# Side-chain edits in a minibinder against a Bacillales MPN domain-containing protein

The starting design is a 67-residue helical minibinder that lies across a largely helical surface of its target, an MPN domain-containing protein from Bacillales. All structures and outcomes here are computed, and none has been checked by experiment.

Target sequence, possibly a single domain of the protein: MKRINVYSVELVRDKAALYDIESKKVNSPDAAYDIIEKVFSLSRKPNEHFGMLALNTKNEIVGAHLIFAGSVNSSVVHPREVFQRALLNNATSIIVFHNHPSGKPDPSREDIEVTRRLQEAGRIVGIELLDHIIIGDGTYYSLKAKGHMA

Starting binder sequence: GKFNMSLEDFKDPEKRKKILAEFKERAIKEFAEPGKLTEEEIDGILDAIDKAKDHERVFKNLMELLN

In silico complex, binder last:
Amino acid sequence: MKRINVYSVELVRDKAALYDIESKKVNSPDAAYDIIEKVFSLSRKPNEHFGMLALNTKNEIVGAHLIFAGSVNSSVVHPREVFQRALLNNATSIIVFHNHPSGKPDPSREDIEVTRRLQEAGRIVGIELLDHIIIGDGTYYSLKAKGHMA
Amino acid sequence: GKFNMSLEDFKDPEKRKKILAEFKERAIKEFAEPGKLTEEEIDGILDAIDKAKDHERVFKNLMELLN
């Protein structure tokens, strides 16, 4: 008899917790920023973290994900990793986010390019990327609100 | 051309892989410009679709893109 290890890929709920938020509906960048910071406190992290909010058809959060730790660029942020998680969560739309430990939320050229690549991937998957929120020190930058998302 | 493929075909793993391979060829042509997805990124997304649990939803979206 020989041992064979069989593996699969699935979502595992890391935790469920109560958060002091008024609503699970994400109808604005302010709402997204508030939820991201209450769940993950990214403004307090010493390095970059990249993540995703999975949303249902009512724009309510069905899952919150931290995906990467380390510098955000097109060689690290893989559309497969984002949308695999979104599909497993049955998201109809997503919001992506990351922090700038410098405290300045202004996007780099790489941030804008990653966002556009994720938009195109979302069209193929059928899961709309609604926004990319960059978190600084007590402030944020919405790429959607600032016209970087067509 | 229209693709004459059914949801039942897409639920079959072997037929699904062929459908996704045909889609990949069209997606590469559509994403030829700089700043769009690379072929490797397209492969990764199609792999995520192949492994998705809700085949009906991803199939309907693919059919909308092809038509």

Binder residues Phe23 and Phe31 in helix 2, Ile45 and Ile49 in helix 3, and Leu65 in helix 4 gather around target Ile124. To one side, binder Lys36, Leu37 and Glu41 meet target Arg117, with Glu41 forming a salt bridge. Helix 3 and the following loop run past target Pro79, Arg80, Gln84 and Leu87, while Arg57 and Asn61 in helix 4 hydrogen-bond to the target's backbone.

## 1. K36L

Replacing Lys36 with leucine, in the binder loop between helices 2 and 3, gives a predicted gain over the starting design. The backbone hydrogen bond at this position moves from target Arg117 to Arg116, and the leucine rests against target Glu120. Elsewhere, binder Asp47 and Lys53 gain packing against target Arg80 and Leu88, respectively, while binder Phe31 leaves Glu120.

Leucine probably suits this site because it covers the carbon portion of the glutamate without bringing a positive charge near the arginines. K36L is carried forward.

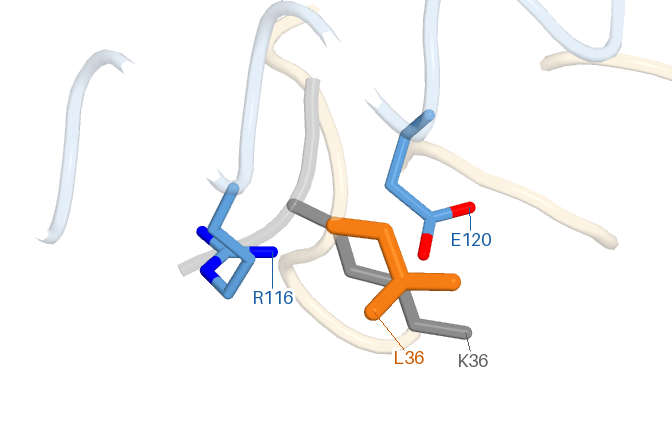
The K36L edit, with the old side chain in gray, the new one in orange, and target Arg116 and Glu120 in blue. Dashes in these pictures mark polar contacts in a single prediction; some don't hold up in repeat predictions, and the text doesn't count them.

## 2. L37W

The L37W mutant ranks far worse than the best design so far. Leu37, in the same binder loop, fits against target Arg117 and Glu120. With tryptophan there, the binder cannot be placed reliably, so its new contacts are unknown. The large, rigid ring may simply need more room than the target helix allows. Leu37 stays.

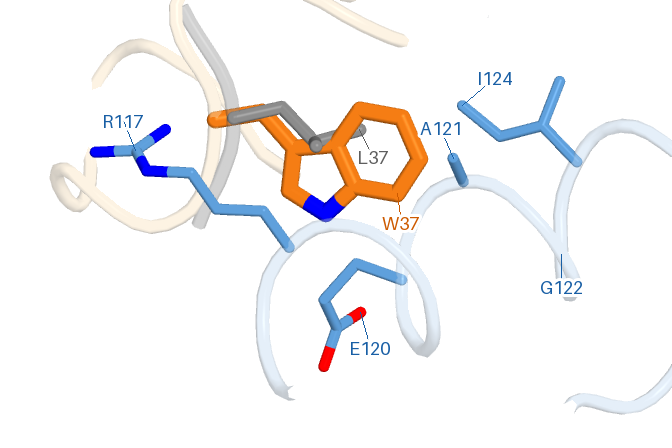
L37W laid onto the earlier design's pose, with target Arg117, Glu120, Ala121, Gly122 and Ile124.

## 3. N61H

Computed binding is essentially unchanged by N61H, in binder helix 4. Asn61 hydrogen-bonds to the backbone of target Arg123 and Ile124 and lies against Gly126, where a target helix gives way to a loop. Histidine bonds to the backbone of Arg123 and Gly126 and touches Val125 and Gly126. Helix ends expose backbone carbonyls, and either side chain seems able to serve as their partner. The edit is not kept.

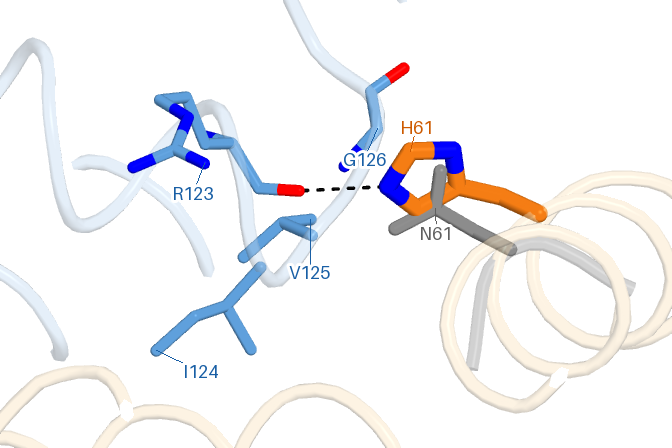
N61H beside target Arg123, Ile124, Val125 and Gly126.

## 4. L62M

With L62M, also in helix 4, the mutant ranks level with the best design so far. Leucine and methionine both only graze target Ile124. Binder Val58 gains contact with target Val125 as binder Arg57 loses contact with target Ile127. Exchanging similar hydrophobic residues at this fringe position appears to matter little, and Leu62 remains.

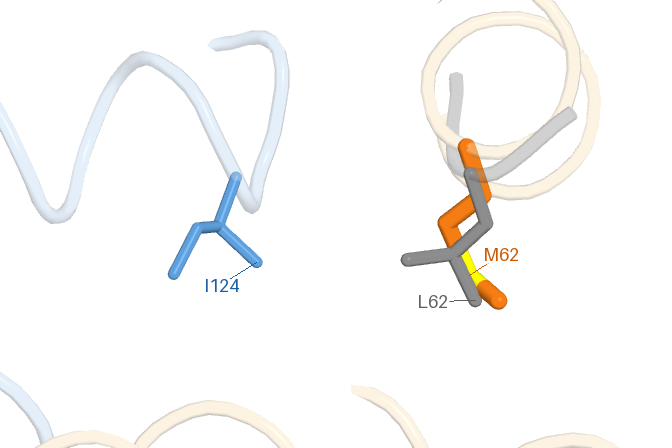
L62M near target Ile124.

## 5. A52M

A52M, in the binder loop after helix 3, brings a large predicted loss. Alanine touches target Leu87, and methionine reaches both Leu87 and Leu88. Meanwhile binder Lys53 loses its own contact with Leu88, and binder Arg57 separates from target Ile127.

The long methionine may displace its neighbor from Leu88, although the contacts do not fully explain so large a drop. The edit is discarded.

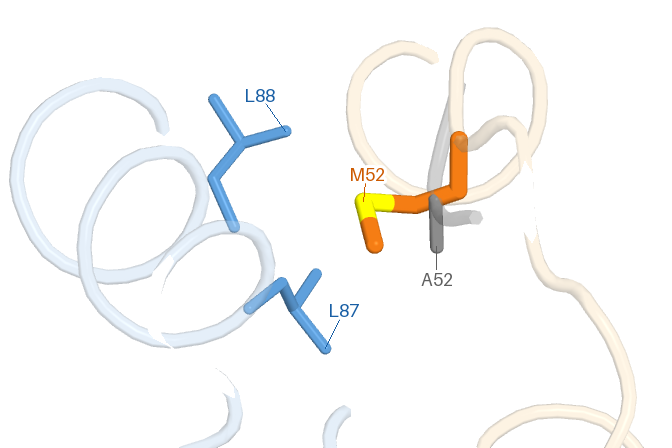
A52M with target Leu87 and Leu88.

## 6. L36A

The modelled interaction gets much weaker when binder Leu36 is shortened to alanine. The packing against target Glu120 and the backbone hydrogen bond to Arg116 both disappear, leaving a faint contact with Arg117. Binder Asp47 and Lys53 also lose their packing against target Arg80 and Leu88, though binder Ile49 gains contact with target Val125.

Alanine is uncharged too, so the benefit of leucine probably comes from its bulk and not merely from removing lysine's charge. Leu36 is retained.

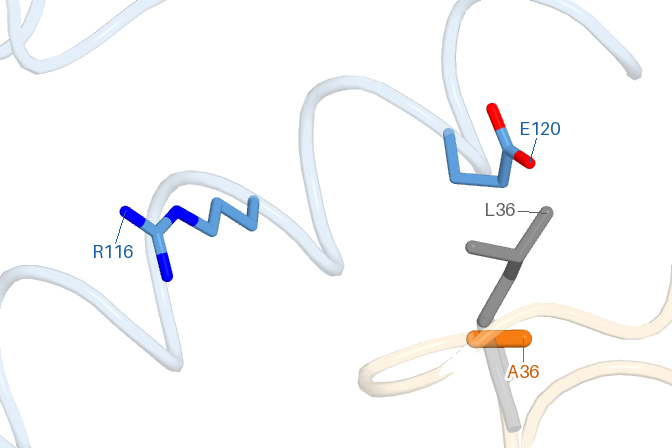
L36A with target Arg116 and Glu120.

## 7. L65I

L65I, in binder helix 4, produces neither a predicted gain nor a loss. Both isomers sit against target Ile124, suggesting that this hydrophobic contact tolerates a change in branching. Binder Asp47 loses its packing against target Arg80 at no evident cost. The design keeps Leu65.

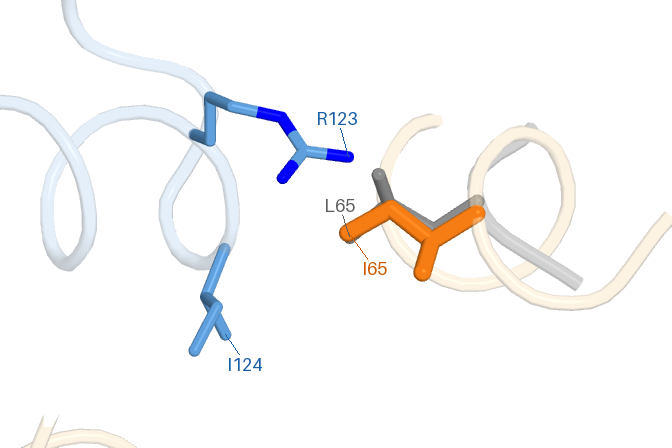
L65I beside target Arg123 and Ile124.

## 8. R57V

Computed binding goes down with R57V. From binder helix 4, Arg57 reaches out to hydrogen-bond with the backbone of target Ala91 and lies along Ile127. Valine is short, has no side-chain donor, and makes no lasting contact with the target. A new contact between binder Val58 and target Val125 does not compensate.

Because N61H and L62M give up the Ile127 contact without penalty, the missing hydrogen bond is the likelier cause. Arg57 stays.

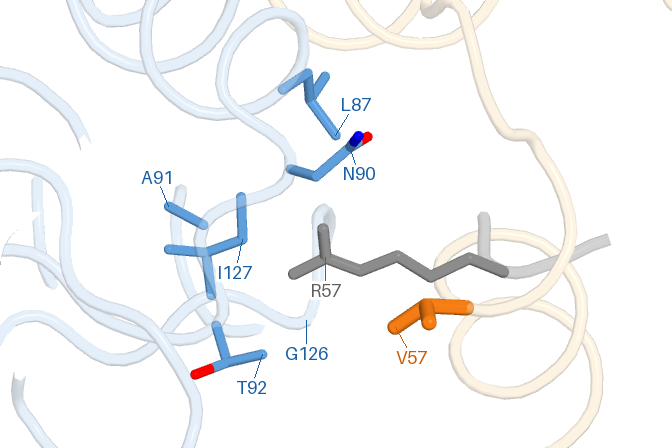
R57V with target Leu87, Asn90, Ala91, Thr92, Gly126 and Ile127.

## 9. N61K

The N61K mutant ranks far worse than the best design so far. Lysine still touches target Gly126 but loses the hydrogen bonds that binder Asn61 makes to the backbone of Arg123 and Ile124. Since histidine preserves backbone bonding and holds its rank, this position seems to need a compact donor, and lysine's amine may extend too far. Asn61 is kept.

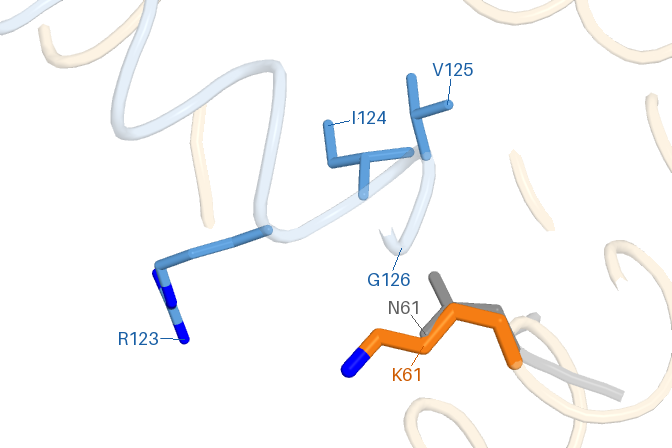
N61K beside target Arg123, Ile124, Val125 and Gly126.

## 10. L36E

Glutamate in place of binder Leu36 makes the modelled interaction weaker. It only brushes target Arg117, keeping neither the backbone hydrogen bond to Arg116 nor the packing against Glu120. Binder Phe31 regains contact with Glu120, while binder Asp47 and Lys53 lose their packing against the target.

Despite the nearby arginines, no salt bridge appears at this position. A carboxylate is plausibly a poor substitute for leucine next to the negatively charged Glu120. The edit is dropped.

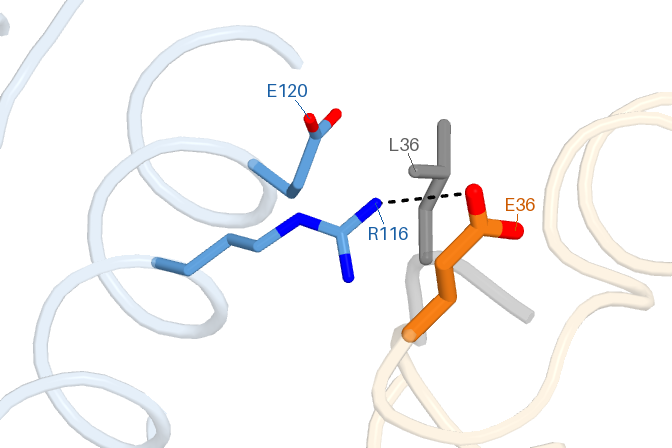
L36E with target Arg116 and Glu120.

## 11. L46R

A large predicted loss follows from L46R, in binder helix 3. Leu46 has only a glancing contact with target Ile124, and arginine makes no persistent one. Binder Asn61 also loses its packing against target Gly126.

These small changes hardly account for the outcome. Leu46 may help hold the binder's helices together, in which case a charge here could disturb the face they present to the target. Leu46 remains.

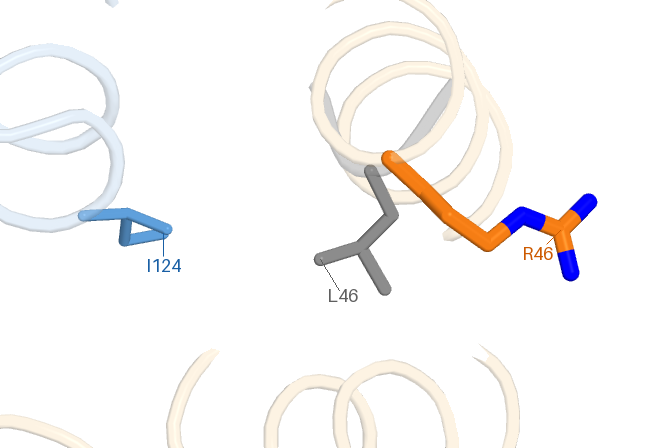
L46R near target Ile124.

## 12. K51G

K51G, at the end of binder helix 3, leaves the ranking about where it is. Lysine skims target Gln84, glycine skims target Leu88, and binder Asp47 again loses its packing against target Arg80. The lysine side chain appears to contribute little to the interface, but removing it offers no advantage, and the edit is not adopted.

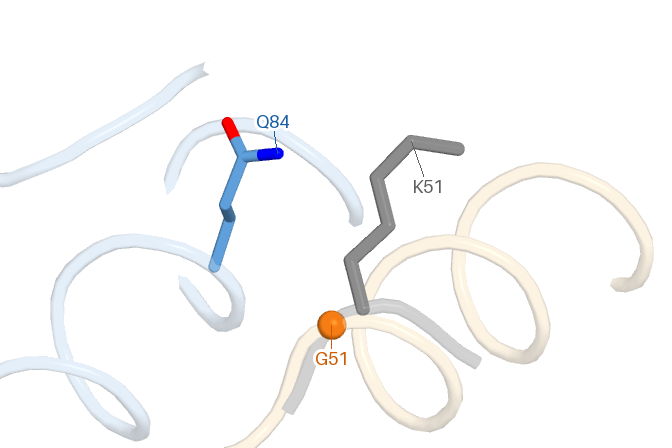
K51G near target Gln84.

## 13. A27L

Computed binding goes up with A27L, in binder helix 2. Alanine has no consistent contact with the target, whereas leucine reaches Ile124. Binder Phe31 regains target Glu120, while binder Phe23 loses its contact with Ile124 and binder Arg57 loses target Ile127.

Leucine thus takes over from Phe23 in the cluster around Ile124, and probably fills the space beside that hydrophobic residue more snugly. A27L joins K36L in the best design so far.

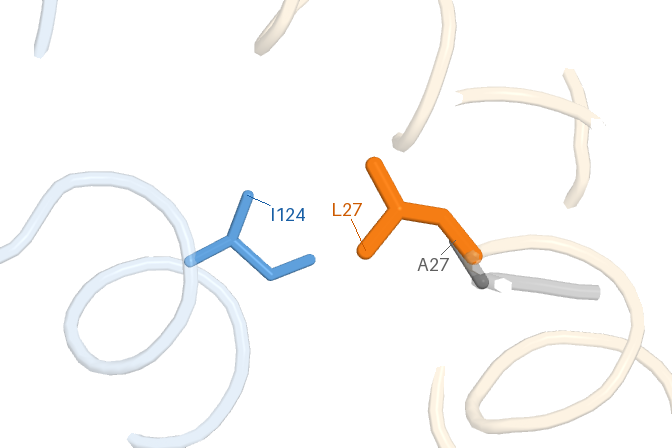
A27L with target Ile124.

## 14. A52I

The A52I mutant ranks about the same as the best design so far. In this binder loop, isoleucine contacts target Leu87 just as alanine does, and nothing else shifts. Unlike methionine, it does not extend to target Leu88 or cost binder Lys53 its contact there. Reach may therefore matter more than bulk, although A52M is assessed without Leu27 present. Ala52 stays.

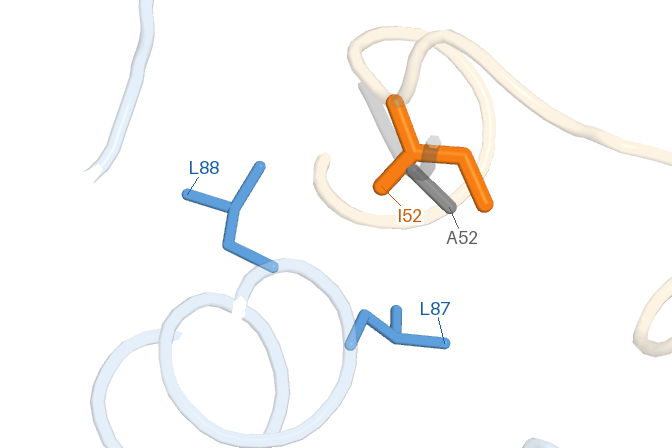
A52I with target Leu87 and Leu88.

## 15. L27I

The modelled interaction holds steady when binder Leu27 becomes isoleucine. Either residue rests against target Ile124, with the other contacts unchanged. As at binder position 65, a nonpolar side chain of this size seems to serve whichever way it branches. Leu27 is retained.

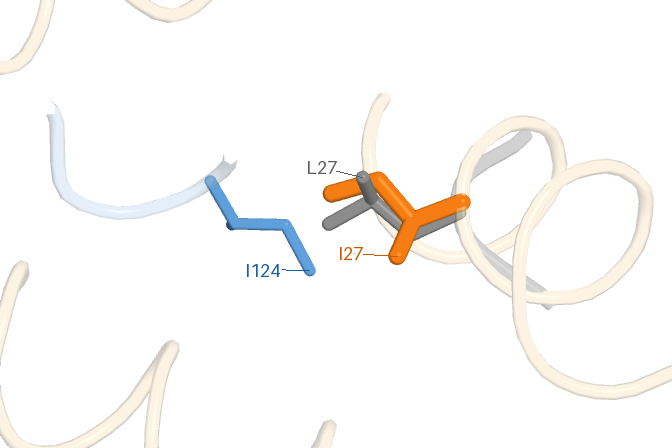
L27I with target Ile124.

## 16. G35Q

G35Q, in the binder loop after helix 2, results in a predicted loss. Gly35 lightly touches target Arg116 and Arg117, while glutamine finds no stable partner. Nearby, binder Leu36 loses its backbone hydrogen bond to Arg116, and binder Glu41 loses its packing against Arg117.

Glycine can adopt backbone angles that other residues disfavor, so replacing it may reshape the loop and unsettle its neighbors. The design keeps Gly35.

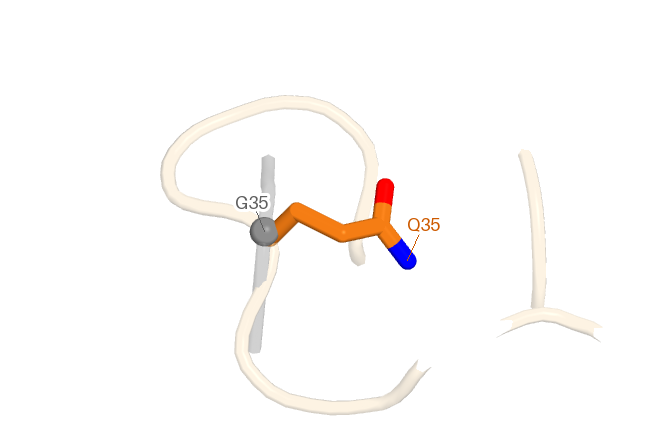
The G35Q edit, with no target residue near enough to be drawn.

## 17. I49K

Computed binding falls sharply with I49K, in binder helix 3. In the best design so far, Ile49 makes only light contact with target Leu87, Ile124 and Val125. The mutant has no dependable placement on the target, so its contacts cannot be described. Those target neighbors are all hydrophobic, which suggests that lysine would bury a charge with nothing to balance it. Ile49 remains.

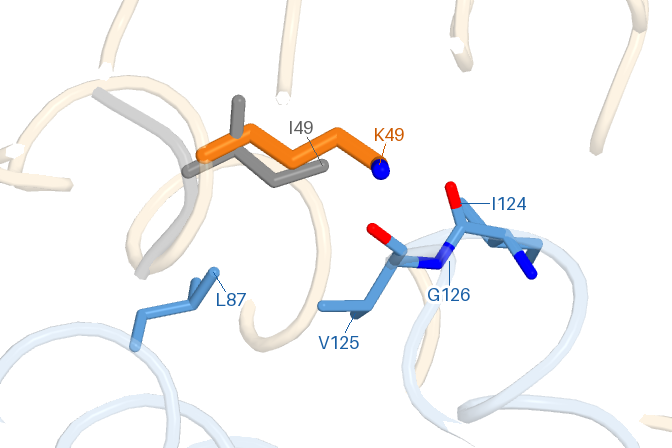
I49K laid onto the earlier design's pose, with target Leu87, Ile124, Val125 and Gly126.

## 18. L36Y

Tyrosine at binder position 36 ranks on a par with leucine. It keeps the packing against target Glu120 but lacks the backbone hydrogen bond to Arg116. Lysine, alanine and glutamate all miss that packing and rank below leucine, so covering Glu120 with a sizeable uncharged side chain appears more important than this particular bond. The edit is not carried forward.

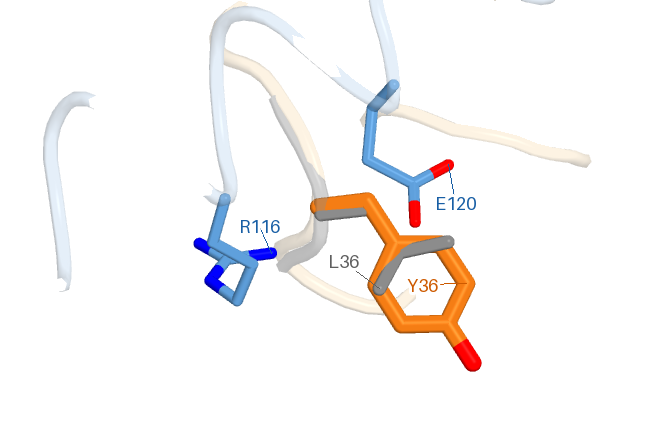
L36Y with target Arg116 and Glu120.

## The resulting design and what the target favors

The best design overall carries K36L and A27L. It ranks far better than the starting design, and its interface is predicted with confidence.

Final binder sequence: GKFNMSLEDFKDPEKRKKILAEFKERLIKEFAEPGLLTEEEIDGILDAIDKAKDHERVFKNLMELLN

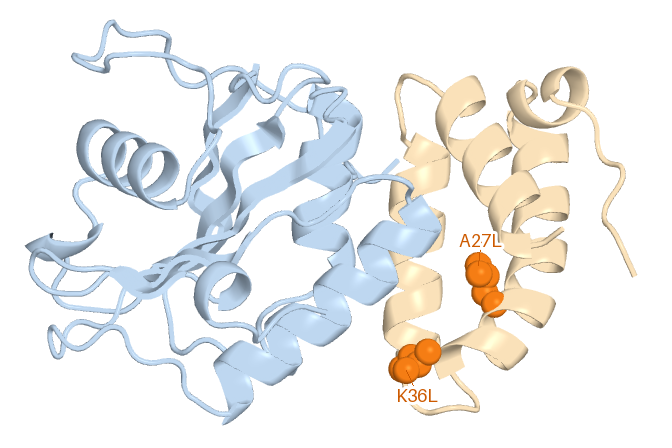
The whole final complex, with the target in pale blue, the binder in pale orange, and the side chains from A27L and K36L as orange spheres.

The predictions favor a hydrophobic cluster around target Ile124, supplied by binder Leu27, Phe31, Ile45 and Leu65, with leucine or isoleucine serving equally at positions 27 and 65. Against target Arg116, Arg117 and Glu120, they favor a binder loop with glycine at 35, leucine or tyrosine at 36, and leucine at 37. Binder Glu41 keeps its salt bridge to Arg117, although no mutant tests its value. The target's exposed backbone is best met by a long hydrogen-bond donor such as arginine at binder position 57 and a compact one, asparagine or histidine, at 61.

On the binder, the predictions disfavor alanine or the charged lysine and glutamate at 36, glutamine at 35, tryptophan at 37, methionine at 52, and edits that remove the hydrogen bonds from 57 or 61. They also weigh heavily against positive charges at 46 and 49, where hydrophobic side chains are favored even though their direct contact with the target is slight.